A minibinder against an H-NS-like protein from Burkholderiales

The starting design was a 92-residue minibinder lying along a helix and an extended loop of its target, a Burkholderiales DNA-binding protein H-NS-like C-terminal domain-containing protein.

Target sequence: MRTAEQEAVLRSVRKLVAFWQITADELAGIPEPVRVQEPVRVPVLKYRHPRTGETWDGEGAQPTWLREALTRQGYTVEELRLPQSESASEA

Starting design: SRIEIRAYEYYNEYFLYDKNGNEVVYIRLERDFRYRIETSDPRLRLPERQSRDKLNKIIFNKSLFSREEVWEIMTYLIAARMILARRIIESQ

Folding the sequences together gives this model.
Amino acid sequence: MRTAEQEAVLRSVRKLVAFWQITADELAGIPEPVRVQEPVRVPVLKYRHPRTGETWDGEGAQPTWLREALTRQGYTVEELRLPQSESASEA
Amino acid sequence: SRIEIRAYEYYNEYFLYDKNGNEVVYIRLERDFRYRIETSDPRLRLPERQSRDKLNKIIFNKSLFSREEVWEIMTYLIAARMILARRIIESQ
């Protein structure tokens, strides 16, 4: 059930369309959207542990394996960074 | 003339083709309710667009409707604009 404020906004939307003199029959003639199937998107991985294979996409909190690799296991960031992840983004 | 609508996960595309198959209007509506309209035909640029954009911002920024309800309102308004554009190109 809609509130009086919601009804007032919907009336304003309908008045905008009526200003253009568009009929309900014309609106009913609009085609149904065609759903476009998008390719499966693989997360863009930025880091990978060379021994365990653990990965990270660079988003959110740093994983424990990455911190330990850098601090206790003696890896450098360049050893853990995946070289191809920079080319996967669109602008 | 023909209207085509394509639905993607994060946006919809709306196309108007003239009777020769040329694209004369393109509209893209994002799931965050940003949109753009592309046309080279000056008859298809409505002079009151900016005031209508203010109404759309009020609808989007208020908590009166769910995101899906806002989406339905926005797609309704875009359909109306596509019909108006079609009417204009067919009136030649």

The binder's first strand paired with the backbone of target Val34 and Val36. Its second helix covered a hydrophobic surface running from target Leu10 through Trp20 to Ile30, while binder Phe65 reached from a loop toward the target's N-terminal end. All structures were predicted by computer, and outcomes were calculated from their interfaces rather than measured.

Each candidate was built from and compared with the reference, the best design so far. Substituted residues are always the binder's, and the partners they touch are the target's.

1. The first candidate had alanine in place of Ile3, isoleucine in place of Phe65 and phenylalanine in place of Leu84. Ile3 had touched Pro31, Phe65 had covered Gln6, Val9 and Leu10, and Leu84 had met Trp20. Predicted affinity fell sharply. No reliable binding arrangement emerged, so the cause could not be located.

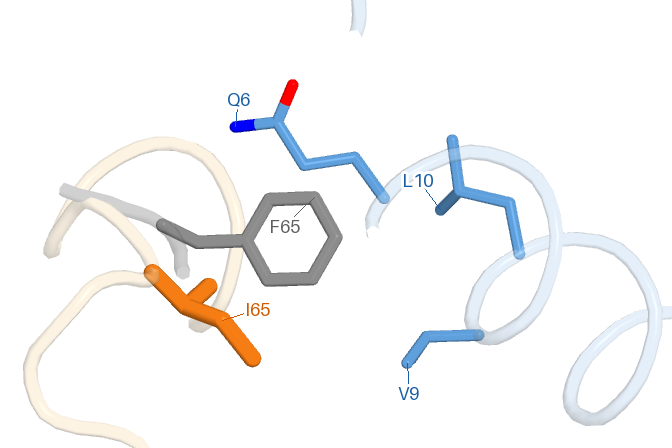
Isoleucine in place of Phe65, overlaid on the reference pose by target Gln6, Val9 and Leu10, with the old side chain gray, the new orange and the target blue. Dashes in these pictures mark polar contacts in a single prediction; the text goes by what most predictions agree on, which may be fewer bonds.

2. In the second helix, lysine went in place of Ala80, which faced Val17 and Trp20, and tyrosine in place of Ile83, which lay among Ile22, Glu26, Leu27 and Ile30. The pair was predicted to be very harmful. The binder's placement became uncertain, perhaps because this largely nonpolar patch could not accommodate extra bulk and charge.

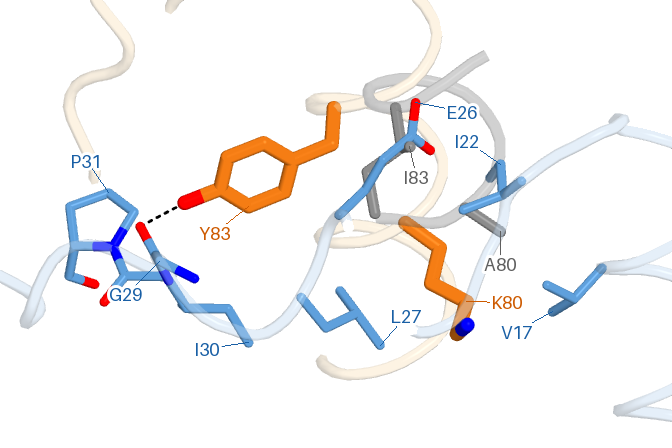
Lysine in place of Ala80 and tyrosine in place of Ile83, near target Val17, Ile22, Leu27 and Ile30.

3. Serine in place of Phe65, the ring over Val9 and Leu10, came with phenylalanines in place of Glu48 and Arg52, first-helix residues without lasting contacts. Predicted affinity fell. The complex was poorly defined, with the lost ring a plausible cause.

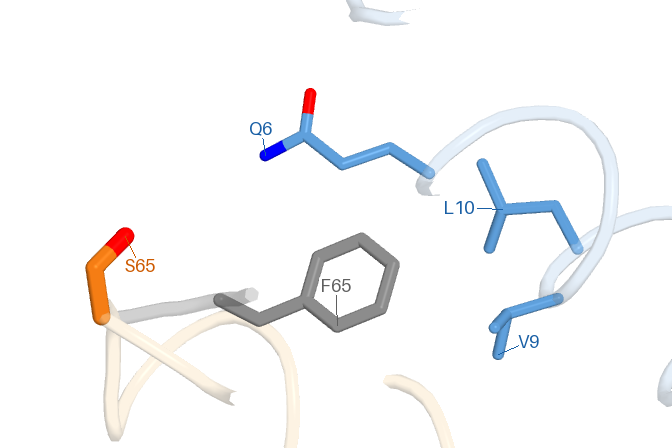
Serine in place of Phe65, overlaid on the reference pose by target Gln6, Val9 and Leu10.

4. Next came lysine in place of Arg6, beside Val36, and arginine in place of Tyr76, which rested on Val13, Val17 and Leu27. This was predicted to be harmful. No dependable pose formed; a charge probably suited those hydrocarbon side chains less than a ring did.

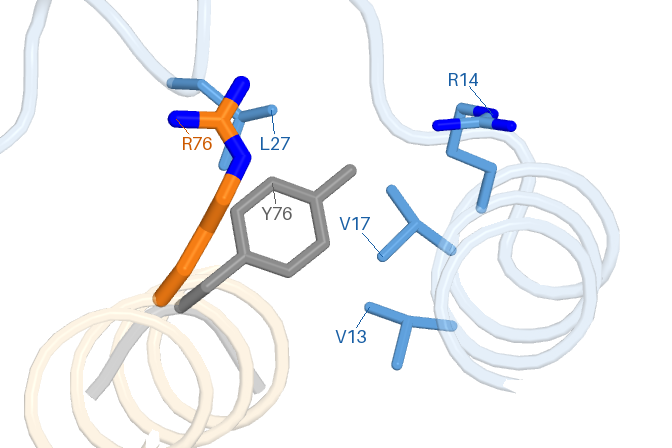
Arginine in place of Tyr76, near target Val13, Arg14, Val17 and Leu27.

5. This candidate put aspartate in place of Phe65 and valine in place of Ile73, both neighbours of Leu10. It also had glutamate in place of Arg87, which had hydrogen-bonded to the backbone of Trp20 and Gln21 and salt-bridged Glu26. Predicted affinity fell steeply. Without a trustworthy pose, a carboxylate on the hydrophobic patch at Leu10 was only a suspect.

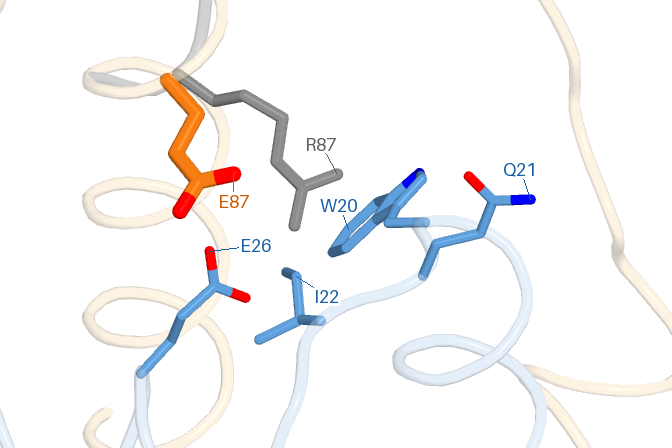
Glutamate in place of Arg87, overlaid on the reference pose by target Trp20, Gln21 and Glu26.

6. Valine in place of Ile3, methionine in place of Arg6 and valine in place of Ala79 altered the residues touching Pro31, Val36 and Ile30, respectively. Together they were predicted to be harmful. The docking was too uncertain to show why.

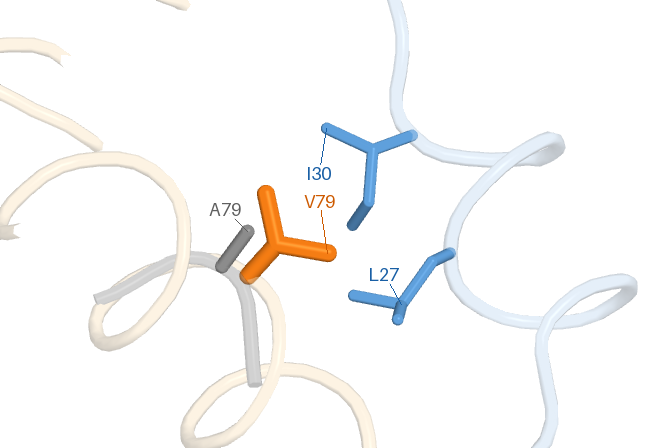
Valine in place of Ala79, overlaid on the reference pose by target Leu27 and Ile30.

7. Phenylalanine went in place of Leu46, a first-helix residue with no regular partner, and tyrosine in place of Phe65, over Gln6, Val9 and Leu10. Predicted affinity rose, and this became the reference. Tyr65 lay against Gln6 and hydrogen-bonded to its backbone, while Phe46 found no partner. Binder Ile58, Asn61 and Leu77 newly reached Val13, Val9 and Trp20, respectively, suggesting better-seated helices, though neither substitution could be credited alone.

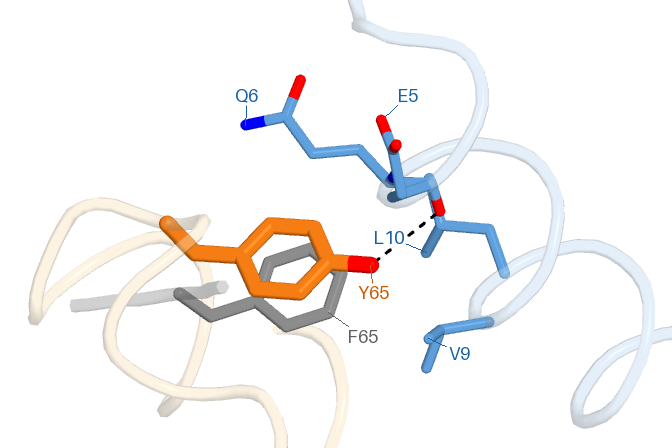
Tyrosine in place of Phe65, near target Glu5, Gln6, Val9 and Leu10.

8. Glutamate in place of Gln50, which touched Leu16 and hydrogen-bonded to Trp20, accompanied arginines in place of Ala79 and Leu84, which met Ile30 and Trp20. The set was predicted to be strongly harmful. No clear pose remained, possibly because burying charges against nonpolar groups is costly.

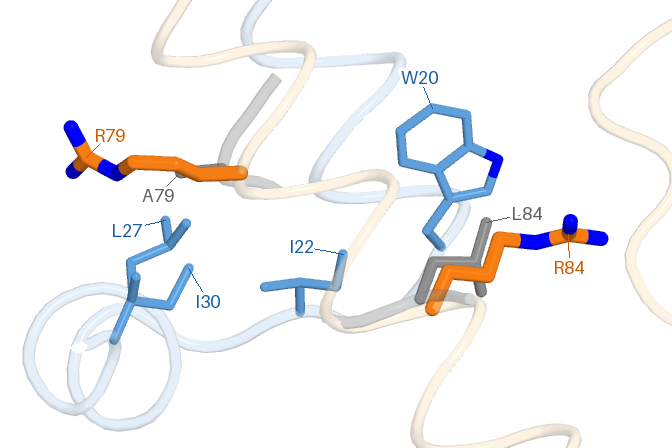
Arginines in place of Ala79 and Leu84, near target Trp20, Ile22, Leu27 and Ile30.

9. Glutamine went in place of Ile5, which lay on Pro33 and paired with Val34. With it came isoleucine in place of Ala79, by Ile30, and tyrosine in place of Arg87, which bonded to the backbone of Trp20 and Gln21. A large fall in predicted affinity followed. The geometry was unresolved, though crowding at Ile30 or poorer strand packing might have contributed.

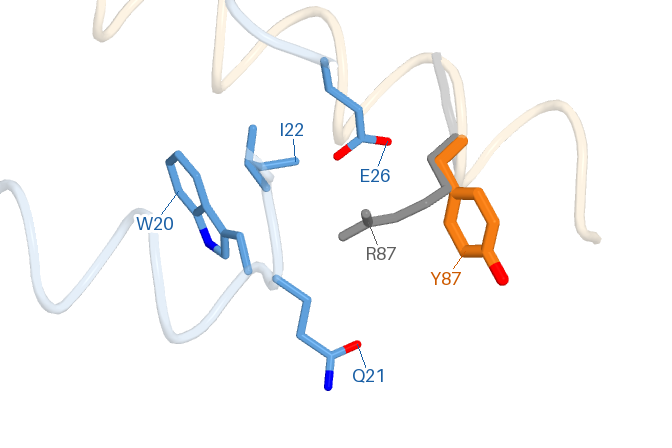
Tyrosine in place of Arg87, overlaid on the reference pose by target Trp20, Gln21 and Glu26.

10. Isoleucine in place of Lys54, which hydrogen-bonded to Ser12 and leaned on Leu16, was paired with phenylalanine in place of Arg81, against Trp20. They were predicted to be helpful, and both were carried forward. Ile54 contacted Val13 and Leu16, Phe81 met Trp20, and binder Lys57 took over the bond to Ser12, although Leu77 left Val13. Nonpolar side chains probably matched this face better than charged ones.

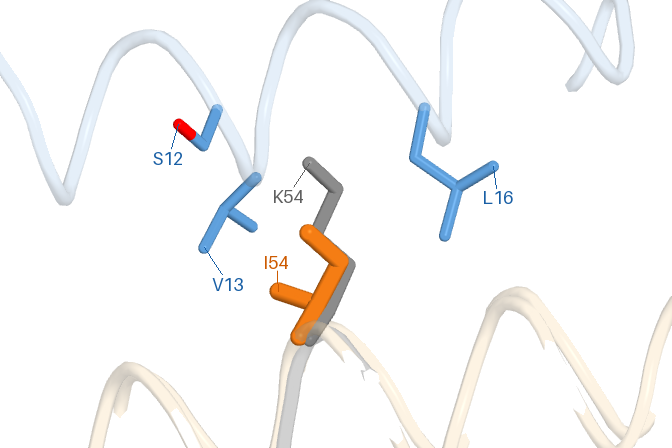
Isoleucine in place of Lys54, near target Ser12, Val13 and Leu16.

11. Alanine went in place of Ser51, which grazed Leu16 and Trp20, phenylalanine in place of Tyr65, by Gln6 and Leu10, and glutamate in place of Arg87, the salt-bridge partner of Glu26. Predicted affinity rose, giving a new reference. Ala51 settled against Trp20, Phe65 regained Val9, and binder Ile5 and Leu84 reached Ile30 and Ile22. This packing may have outweighed the lost arginine bonds and the repulsion between Glu87 and target Glu26.

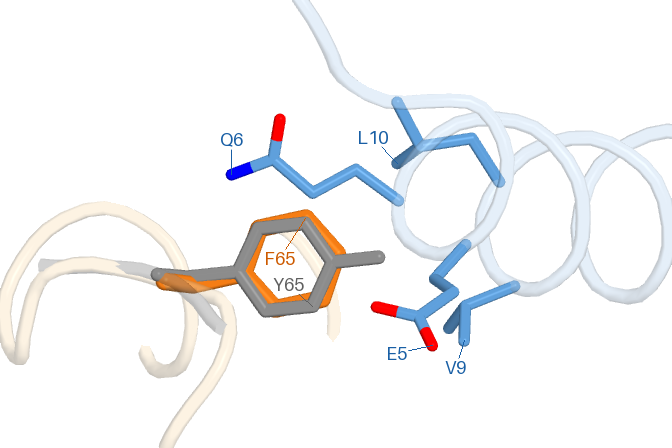
Phenylalanine in place of Tyr65, near target Glu5, Gln6, Val9 and Leu10.

12. The next candidate carried tyrosine in place of Ile58, on Val13, and isoleucine in place of Leu77, on Trp20. It was predicted to be harmful. Tyr58 kept Val13 and bonded to the backbone of Val9, while Ile77 traded Trp20 for Val13. Binder Ala51, Lys57 and Asn61 lost packing, so the ring may have nudged the first helix aside.

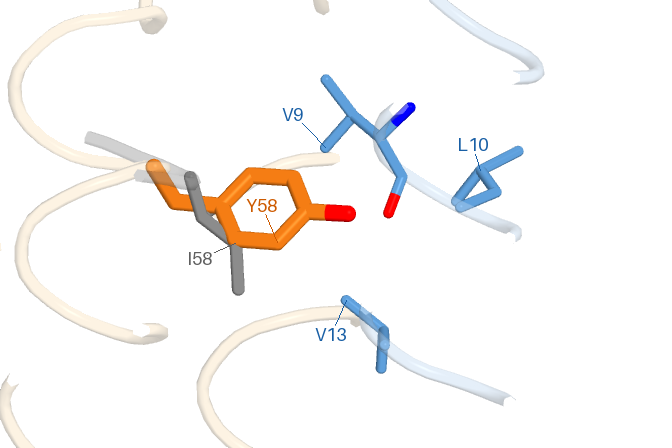
Tyrosine in place of Ile58, near target Val9, Leu10 and Val13.

13. Proline went in place of Leu64, which touched Glu5 and bonded through its backbone to Gln6, and isoleucine in place of Phe65, over Gln6, Val9 and Leu10. Predicted affinity fell sharply. Pro64 only brushed Met1, Ile65 retained just Gln6, and binder Gln50 lost its bond to Trp20. Proline's rigid backbone, lacking an amide hydrogen, may have compounded the loss of the ring.

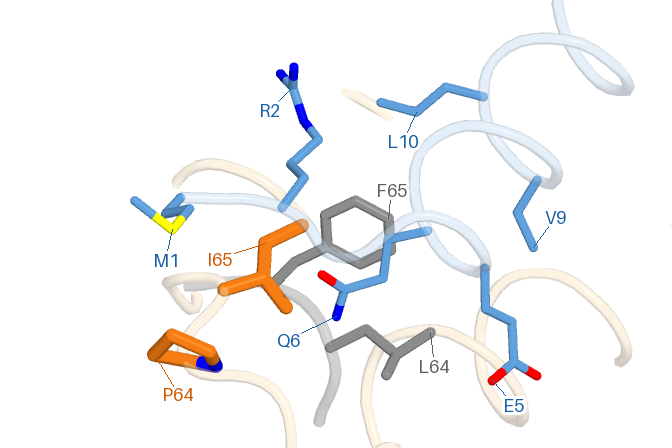
Proline in place of Leu64 and isoleucine in place of Phe65, near target Met1, Glu5, Gln6 and Val9.

14. Valine in place of Ile58, on Val13, joined alanine in place of Tyr76, which spanned Val13, Val17 and Leu27, and isoleucine in place of Glu87, near Glu26. The combination was predicted to be very harmful. Ala76 had no consistent partner, and Val58 and Ile87 made only glancing contact. Lost packing apparently cost more than relieving the repulsion could repay.

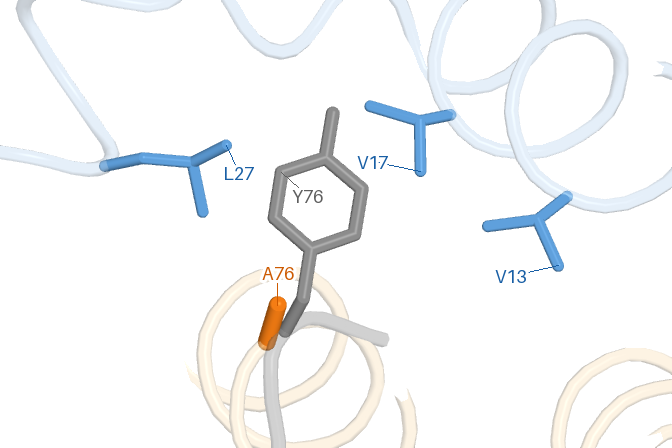
Alanine in place of Tyr76, near target Val13, Val17 and Leu27.

15. Isoleucines went in place of Gln50 and Leu77, which respectively hydrogen-bonded to Trp20 and lay against it. Predicted affinity fell a long way. Ile50 touched Phe19 and Trp20 without that bond. Ile77 moved onto Val13 as binder Ile73 and Tyr76 left it, and Lys57 lost its bond to Ser12. As in candidate 12, a branch close to the backbone at position 77 may have disturbed the fit.

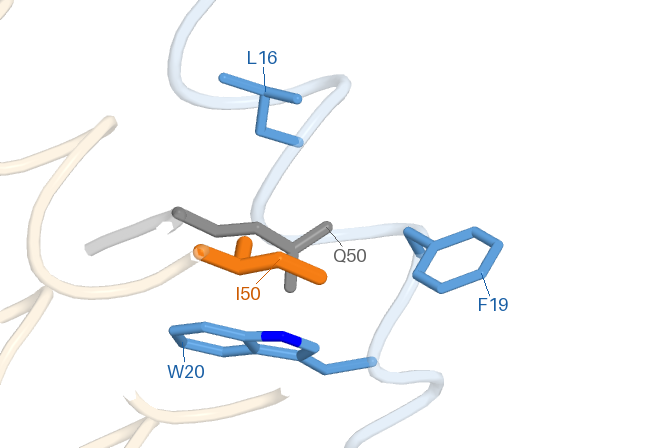
Isoleucine in place of Gln50, near target Leu16, Phe19 and Trp20.

16. Threonine in place of Phe65, over Val9 and Leu10, came with phenylalanine in place of Ala79, by Ile30, and tryptophan in place of Ala80, among Val17, Trp20 and Ile22. These were predicted to be severely harmful. The binder found no convincing seat, plausibly because large rings could not fit where methyl groups had.

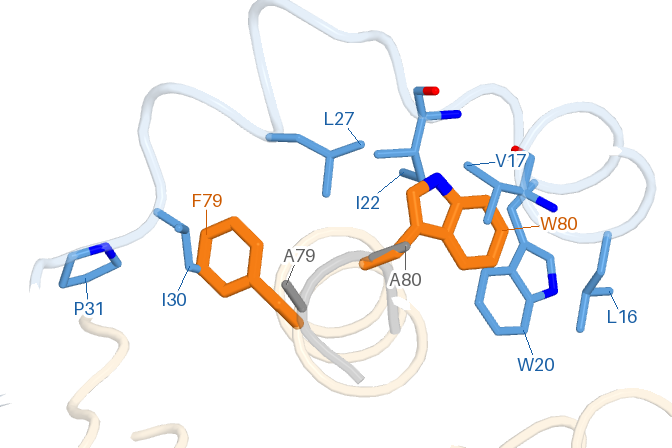
Phenylalanine in place of Ala79 and tryptophan in place of Ala80, overlaid on the reference pose by target Val17, Trp20, Ile22 and Ile30.

17. Leucines went in place of Arg6, on Val36, and Phe65, over Gln6, Val9 and Leu10, with phenylalanine in place of Ile73, on Leu10 and Val13. Predicted affinity fell steeply. Leu6 still met Val36, but Leu65 kept only Gln6 and Phe73 only Leu10. Thinner coverage of the target helix was the likely cause.

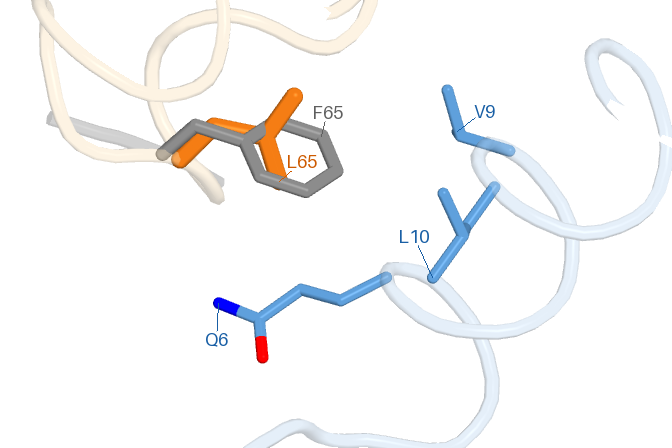
Leucine in place of Phe65, near target Gln6, Val9 and Leu10.

18. In the first helix, valine went in place of Gln50, the partner of Leu16 and Trp20, and phenylalanine in place of Asn61, on Val9. The pair was predicted to be harmful. Packing on Leu16 and Val9 survived, but the hydrogen bond to Trp20 disappeared and binder Leu84 left Ile22. Together with candidate 15, this suggested that the bond mattered.

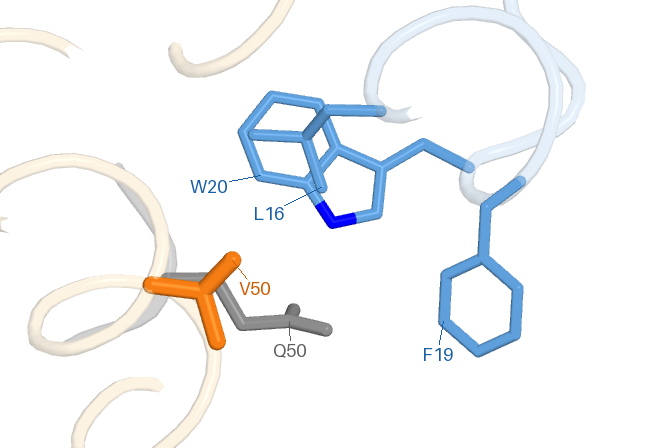
Valine in place of Gln50, near target Leu16, Phe19 and Trp20.

19. Lysine in place of Ala7, which paired with Val34 and Val36 and touched Arg35, accompanied glycine in place of Phe81, on Trp20. Predicted affinity fell sharply. The strand pairing held, but Lys7 brought positive charge near Arg35, and Gly81 scarcely reached Trp20. Repulsion, lost packing and a more flexible helix could each have contributed.

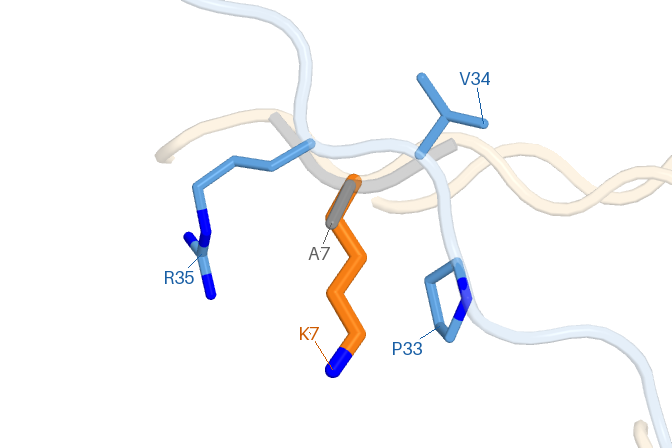
Lysine in place of Ala7, near target Pro33, Val34 and Arg35.

Candidate 11 was the best overall, with a well-defined modelled interface and a predicted affinity far above that of the start. It carried Phe46, Ala51, Ile54, Phe81 and Glu87, with position 65 back to phenylalanine.

Final design: SRIEIRAYEYYNEYFLYDKNGNEVVYIRLERDFRYRIETSDPRLRFPERQARDILNKIIFNKSLFSREEVWEIMTYLIAAFMILAREIIESQ

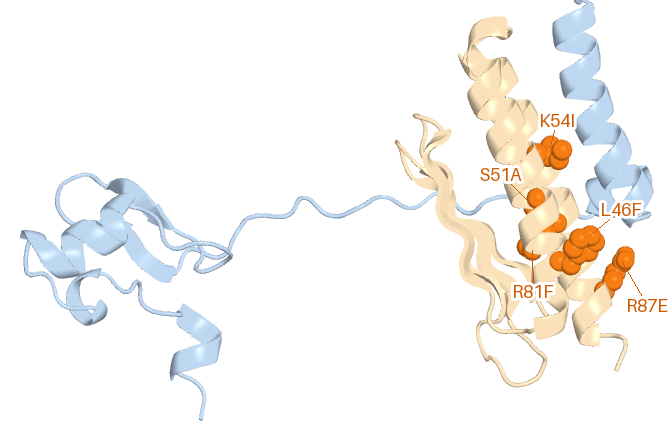
The final complex, with the target pale blue, the binder pale orange and side chains that differ from the start as orange spheres.

No substitution was tested alone, so the preferences at single positions remained inferences. The predictions favored broad hydrophobic cover of the target helix: aromatic rings at binder positions 65 and 76, isoleucines at 54, 58 and 73, and Ala51, Leu77, Phe81 and Leu84 around target Trp20, with binder Gln50 supplying a hydrogen bond. They also favored small side chains at 79 and 80, an aliphatic one at 83, and a first strand paired with target Val34 and Val36, while the salt bridge from position 87 was dispensable. They argued against bulk or charge at 79 and 80, removing the rings at 65, 76 or 81, isoleucine at 77, proline at 64, and positive charge beside target Arg35.